# Mutating a minibinder against a bivalve fatty-acid binding protein

The binder covers an exposed strand, neighbouring loops and part of a helix on its target, a cytosolic fatty-acid binding protein domain from Autobranchia. The third strand of this 80-residue minibinder pairs with the target's strand, and its first helix lies alongside.

Target sequence: MASAIGKWKIFQSENFDEYMKAIGVADEKRAEAHKFLSDGSNMTQEISDNAGTWSIKTTTVAGEKTLTFKLGEGLDTMTLDGRKIKVVFSVDGDKLVETQTGDGFQCTHVRHGDVNTLTITLTGGGQTCTRKYIKC

Starting binder: QSEEAKREALLAARFMLSQMREMKNPTRIEVEKEDGIYTLTLERVDENGNSETMTLYVPEDVPEGVREMMEVIREQRAQQ

Predicted starting complex, target first:
Amino acid sequence: MASAIGKWKIFQSENFDEYMKAIGVADEKRAEAHKFLSDGSNMTQEISDNAGTWSIKTTTVAGEKTLTFKLGEGLDTMTLDGRKIKVVFSVDGDKLVETQTGDGFQCTHVRHGDVNTLTITLTGGGQTCTRKYIKC
Amino acid sequence: QSEEAKREALLAARFMLSQMREMKNPTRIEVEKEDGIYTLTLERVDENGNSETMTLYVPEDVPEGVREMMEVIREQRAQQ
Repeated sequence: MASAIGKWKIFQSENFDEYMKAIGVADEKRAEAHKFLSDGSNMTQEISDNAGTWSIKTTTVAGEKTLTFKLGEGLDTMTLDGRKIKVVFSVDGDKLVETQTGDGFQCTHVRHGDVNTLTITLTGGGQTCTRKYIKC
Repeated sequence: QSEEAKREALLAARFMLSQMREMKNPTRIEVEKEDGIYTLTLERVDENGNSETMTLYVPEDVPEGVREMMEVIREQRAQQ
């Protein structure tokens, strides 16, 4: 049972700037990410699984982006912080694991829900960012 | 409209346009307008049925060139 399913609103983000620097996000893109994706931004994620077809919808004041995918299948996309990646999603127990591979980098986003809190742990470039969301 | 509000709208439009530029070969492009907001939808569906959909919100109080582009796209959809 995937614990990350639900609708979640960000309320805490720790080490986001250092993480983005470590994975190669340029200054201008980091400024945009801080504006639209920070813990003060009211950003939400809605995560669902419909018979093996997963969906993650990220909503910001500037717009929304939805990825629809199957586990284990690679998908070429661009992150909201502006990096071109191939992404693969998998599950590890009740956690949803997102593996991003780009030019000269790899990072992992692990989504783990606990009753009313979703924790997304972003790891890459020797840095770890923790972002927490409340169920809404 | 204050200078700060104009700056915020320009930042949001630039953020949206950078995302739109990177979606290669969209299978659907739509523009709608309601309550002073343009809603731009781009969708790409691959051969396996995986998809990426972006919906961008652009206030109508944007530079004239941006507004004209939005209206051209909206008119093309309305003719279908």

All structures and effects come from comparing computationally predicted complexes, and none is measured. Each candidate is made from, and judged against, the best design so far, called the reference.

## E8Y + S51T

With E8Y + S51T, predicted affinity falls. Tyrosine 8 trades a salt bridge to target K35 for contact with target F36, V61 and A62, while threonine 51 keeps the strand pairing with target T68. Binder M16, R44 and N50 also lose contacts, and these losses may outweigh the aromatic packing.

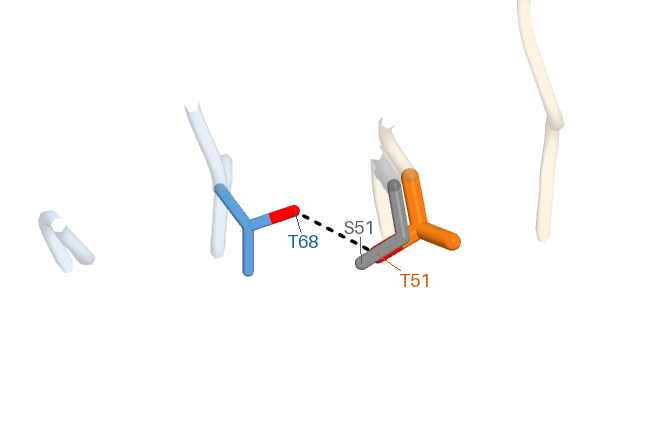
S51T beside target T68, with the old side chain gray, the new one orange and the target blue. Dashes in these pictures mark polar contacts in a single prediction; the description keeps to bonds found in a majority of the models.

## M16V + Y57V

M16V + Y57V lowers predicted affinity. Valine 16 loses methionine's contact with target A62. At the strand's end, valine 57 gives up hydrogen bonds to target A62 and E64 and packing against target G63. Both valines seem too short to replace what was there.

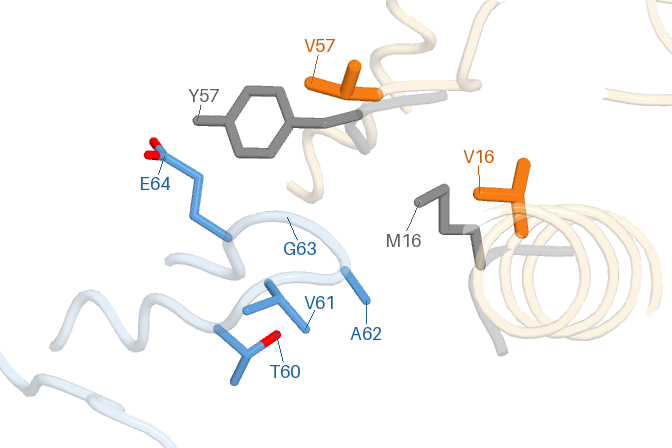
M16V and Y57V near target A62, G63 and E64.

## F15H + E22D

F15H + E22D also makes predicted affinity fall. Binder F15 nestles among target E32, F36, A62 and L80, a largely nonpolar patch that probably suits histidine less, since it only grazes E32. The shorter aspartate 22 still meets target M78 but loses the salt bridge to target K84.

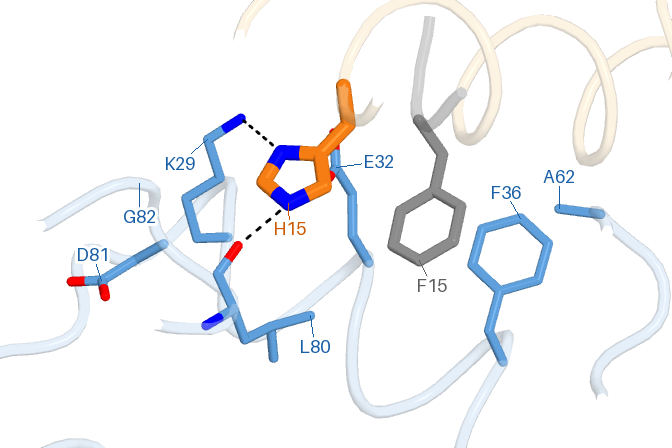
F15H among target E32, F36, A62 and L80.

## Q19L + E22G

For Q19L + E22G, predicted affinity rises, and this candidate becomes the reference. Leucine 19 gives up a hydrogen bond to the backbone of target L80 and lies against target M78 and L80. Glycine 22 loses the salt bridge to target K84 and most contact with M78. A better nonpolar match may contribute, but neither mutation is tested alone.

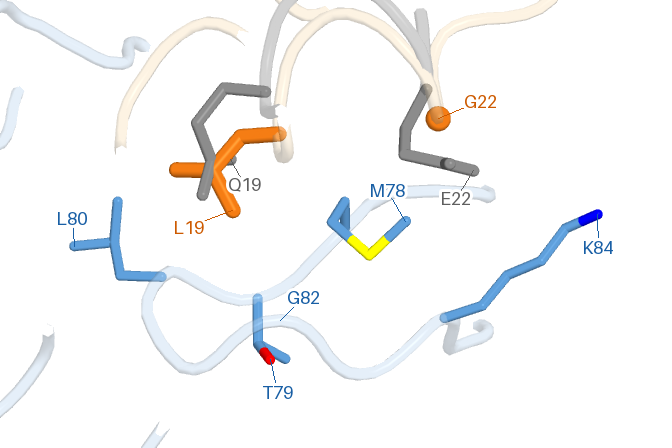
Q19L and E22G beside target M78, L80 and K84.

## F15M + M16S

F15M + M16S brings a steep fall in predicted affinity. In the reference, binder F15 touches target E32, F36, L37 and A62, whereas methionine reaches F36 and L80. Serine 16 replaces packing against target A62 and G63 with a hydrogen bond to the A62 backbone, apparently too little compensation for the nonpolar surface lost.

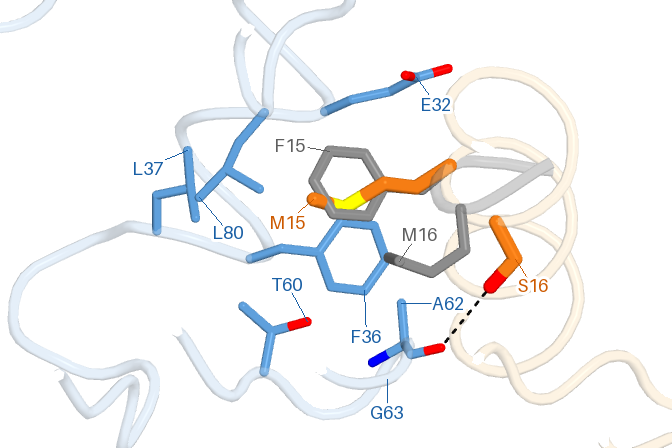
F15M and M16S with target F36, A62, G63 and L80.

## L11V + E52Q

With L11V + E52Q, predicted affinity falls sharply. Valine 11 sits more firmly against target K35 and F36 than leucine does. Glutamine 52 hydrogen-bonds to target D76 and T77 but loses both the salt bridge and the packing with target K65. Leaving that lysine unengaged may be the cost.

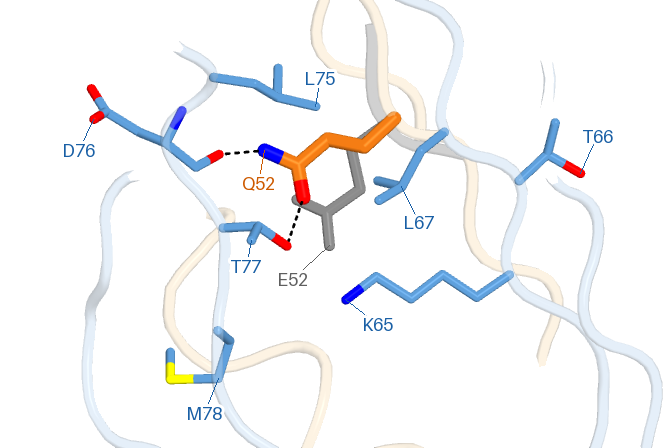
E52Q among target K65, L67, D76 and T77.

## S51N + E52L

S51N + E52L sends predicted affinity far below the reference. Asparagine 51 retains the backbone pairing with target T68. Leucine 52 loses the salt bridge to target K65 but touches target K65, L67, T77 and now M78. Elsewhere, binder F15 parts from target A62, and binder N50 from target F69. These mixed changes do not clearly explain so large a fall.

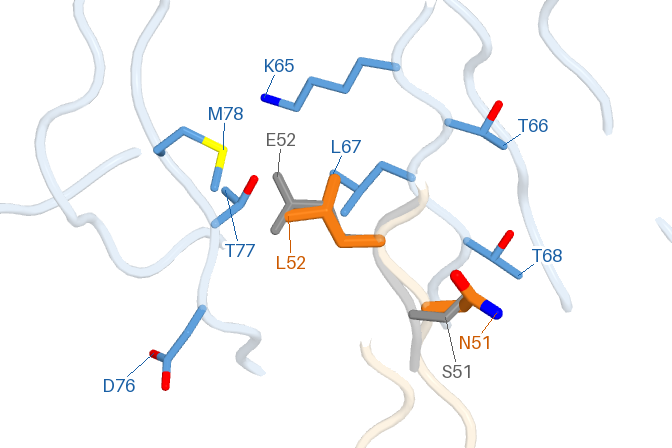
S51N and E52L near target K65, L67, T68 and M78.

## N48Y + E52L

With N48Y + E52L, predicted affinity rises greatly, and both mutations join the reference. Loop residue 48 only brushes the target, before and after. Leucine 52 again trades the salt bridge for a seat among target K65, L67, T77 and M78, and binder M54 gains contact with M78.

Lysine's long stem and threonine's methyl group plausibly make this site welcoming to leucine. Since the previous candidate also carries E52L, however, the gap between them points to harm from S51N, help from N48Y, or both.

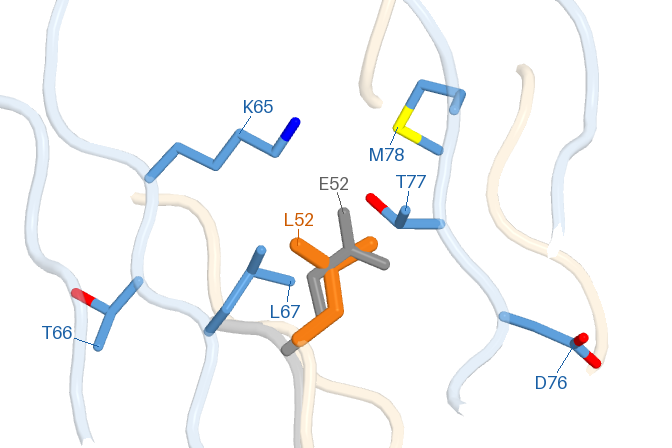
E52L among target K65, L67, T77 and M78.

## L11Y + F15A

L11Y + F15A cuts predicted affinity severely. Alanine 15 cannot reach target E32 and F36 as phenylalanine does, and tyrosine 11 shifts from target K35 to E32. Binder A12 and M16 also shed contacts, suggesting that the helix is less well seated.

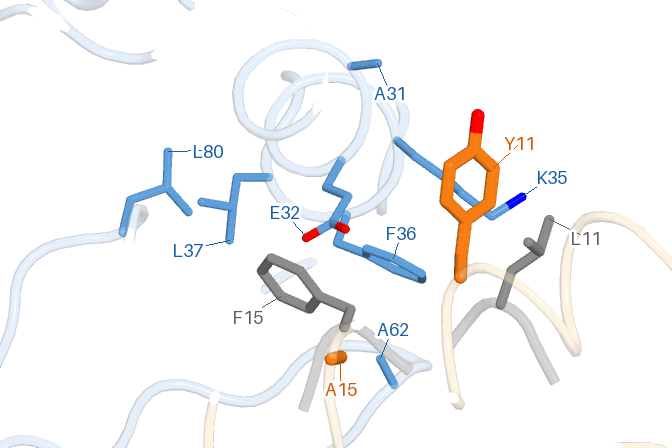
L11Y and F15A beside target E32, K35 and F36.

## A12G + L19Q

A12G + L19Q leaves predicted affinity essentially unchanged, so the reference stays. Glycine 12 loosens contact with target F36 and A62, while binder L11 picks up F36. Glutamine 19 still touches target L80 and adds a hydrogen bond to target K65. Either both mutations are tolerated or their effects cancel.

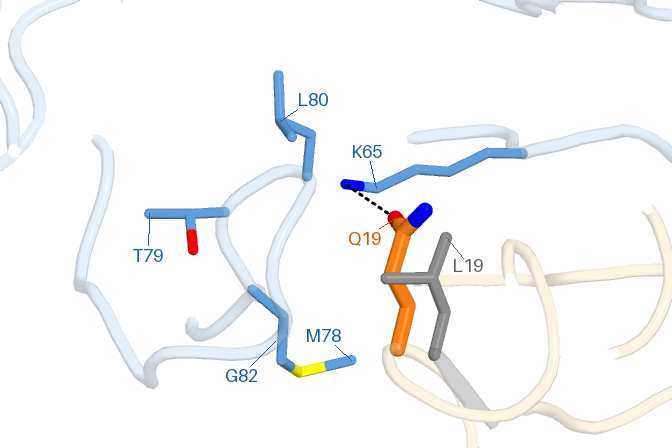
L19Q near target K65, M78 and L80.

## L11F + L52S

After L11F + L52S, predicted affinity falls steeply. Phenylalanine 11 moves from target K35 to F36, and binder A12 loses its packing. Serine 52 hydrogen-bonds to target T77 but no longer reaches target K65, L67 or M78. Crowding on the helix and an underfilled site beside the strand may both matter, despite new contacts from binder Y57.

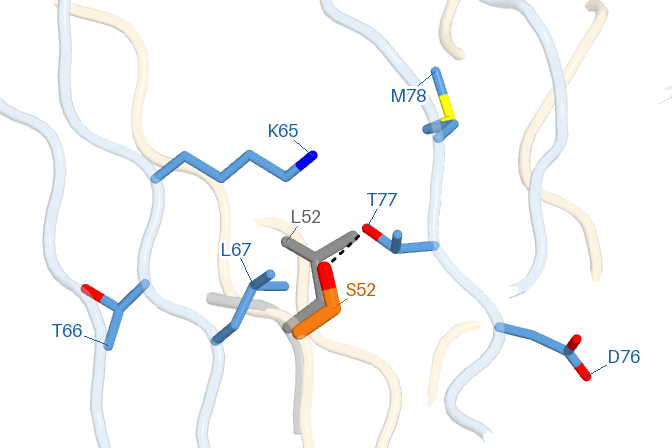
L52S with target K65, L67, T77 and M78.

## L52Q + T53A

L52Q + T53A produces a large fall in predicted affinity. The binder cannot be placed reliably, so its new contacts are unknown. Glutamine brings a polar amide to leucine's site, and alanine favors strands less than threonine, which could weaken the pairing with target T66.

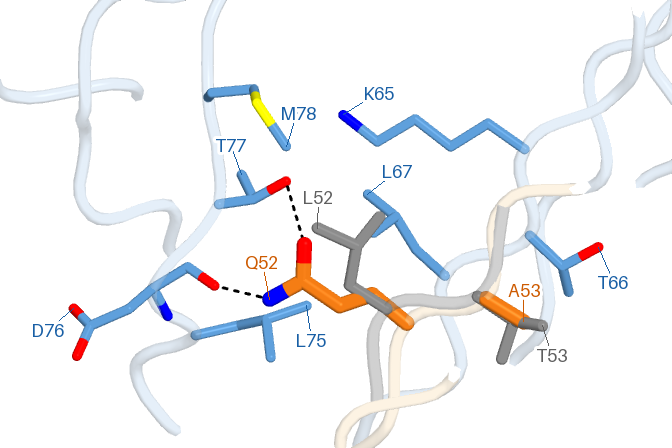
L52Q and T53A near target K65, T66, L67 and T77.

## N50K + M54Y

With N50K + M54Y, predicted affinity drops heavily, and the modelled arrangement is uncertain. In the reference, binder N50 rests on target F69 and hydrogen-bonds to target K70 and E73, while binder M54 lies against target K65 and M78. Lysine may not reproduce those bonds, and a rigid ring may fit less readily than flexible methionine.

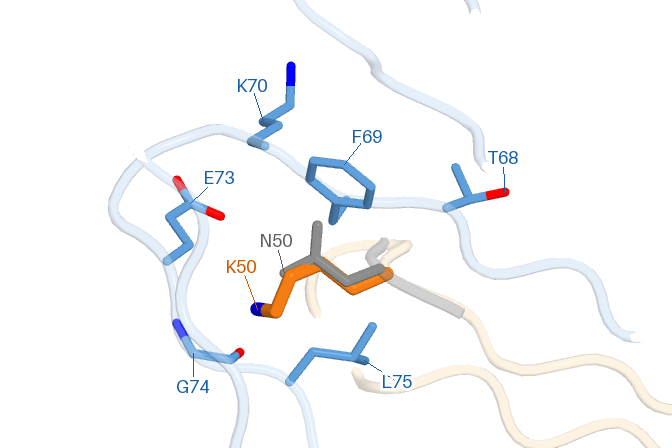
N50K beside target F69, K70 and E73.

## S51T + L52E

S51T + L52E makes predicted affinity fall sharply. Threonine 51 adds hydrogen bonding to target T68, and glutamate 52 restores the salt bridge to target K65, but binder positions 52 and 54 both lose target M78. The added polar bonds may be worth less than covering that methionine, though S51T could share the blame.

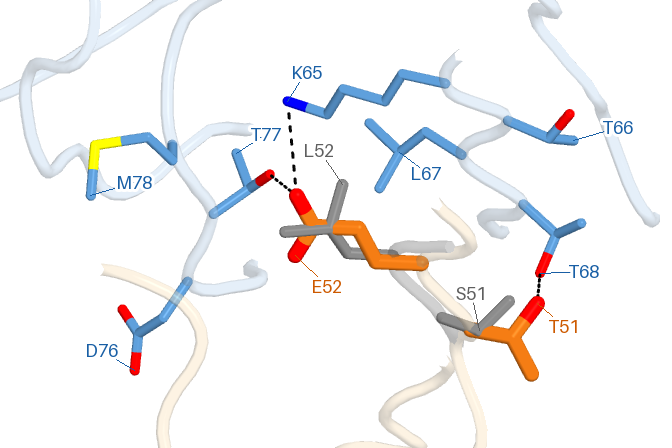
S51T and L52E with target K65, T68, T77 and M78.

## M16V + S51D

For M16V + S51D, the fall in predicted affinity is large, and no dependable binding geometry emerges. Valine may forfeit methionine's reach to target A62 and G63. Aspartate, a poor strand former, may disturb the backbone pairing with target T68.

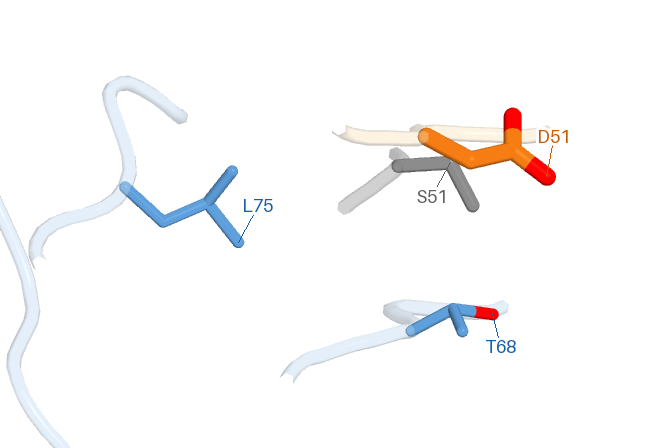
S51D near target T68 and L75.

## A12L + L52A

A12L + L52A greatly lowers predicted affinity, leaving a complex too uncertain to read contacts from. Leucine may be too bulky where alanine 12 meets target F36 and A62, while alanine 52 is probably too small to span target K65, L67, T77 and M78.

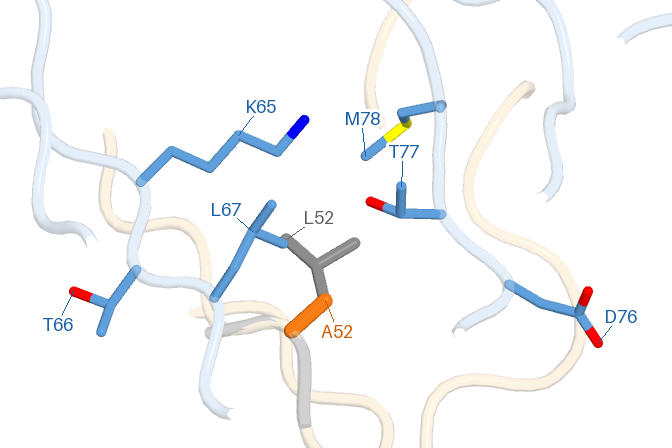
L52A among target K65, L67, T77 and M78.

## The final design and what the target wants

The best design carries Q19L + E22G + N48Y + E52L. Its interface is modelled with confidence, and its predicted affinity is far above that of the starting binder.

Final sequence: QSEEAKREALLAARFMLSLMRGMKNPTRIEVEKEDGIYTLTLERVDEYGNSLTMTLYVPEDVPEGVREMMEVIREQRAQQ

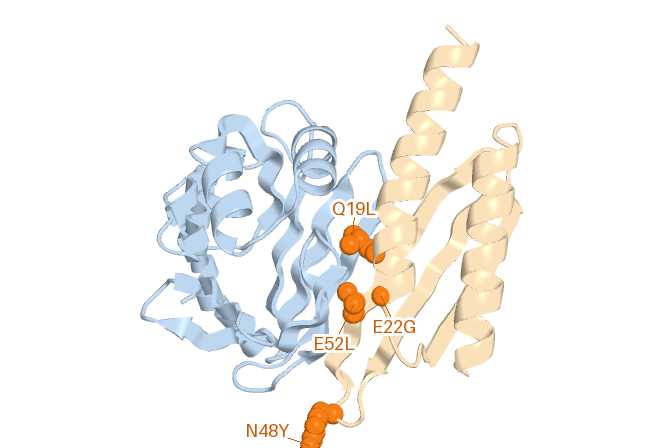
The final complex, with the target pale blue, the binder pale orange and side chains that differ from the start as orange spheres.

The predictions favor a binder strand whose backbone at positions 51, 53 and 55 pairs with target T68, T66 and E64. Along it, they favor nonpolar side chains, L52 and M54, over target K65 and M78, with the hydrogen-bonding amide of N50 at one end and aromatic Y57 at the other. Every candidate that replaces binder S51 fares worse.

On the binder helix, they favor aromatic F15 against target F36, a small residue at 12, and long, nonpolar M16 over target A62 and G63, with E8 and L11 retained beside target K35. Binder position 19 appears to accept leucine or glutamine, and the salt bridge from position 22 seems dispensable.

Because the mutations come in pairs, these preferences remain inferences. Taken together, the predictions argue against shrinking binder positions 15, 16 or 52, enlarging 11 or 12, disturbing the paired strand, or exchanging central nonpolar packing for extra polar bonds.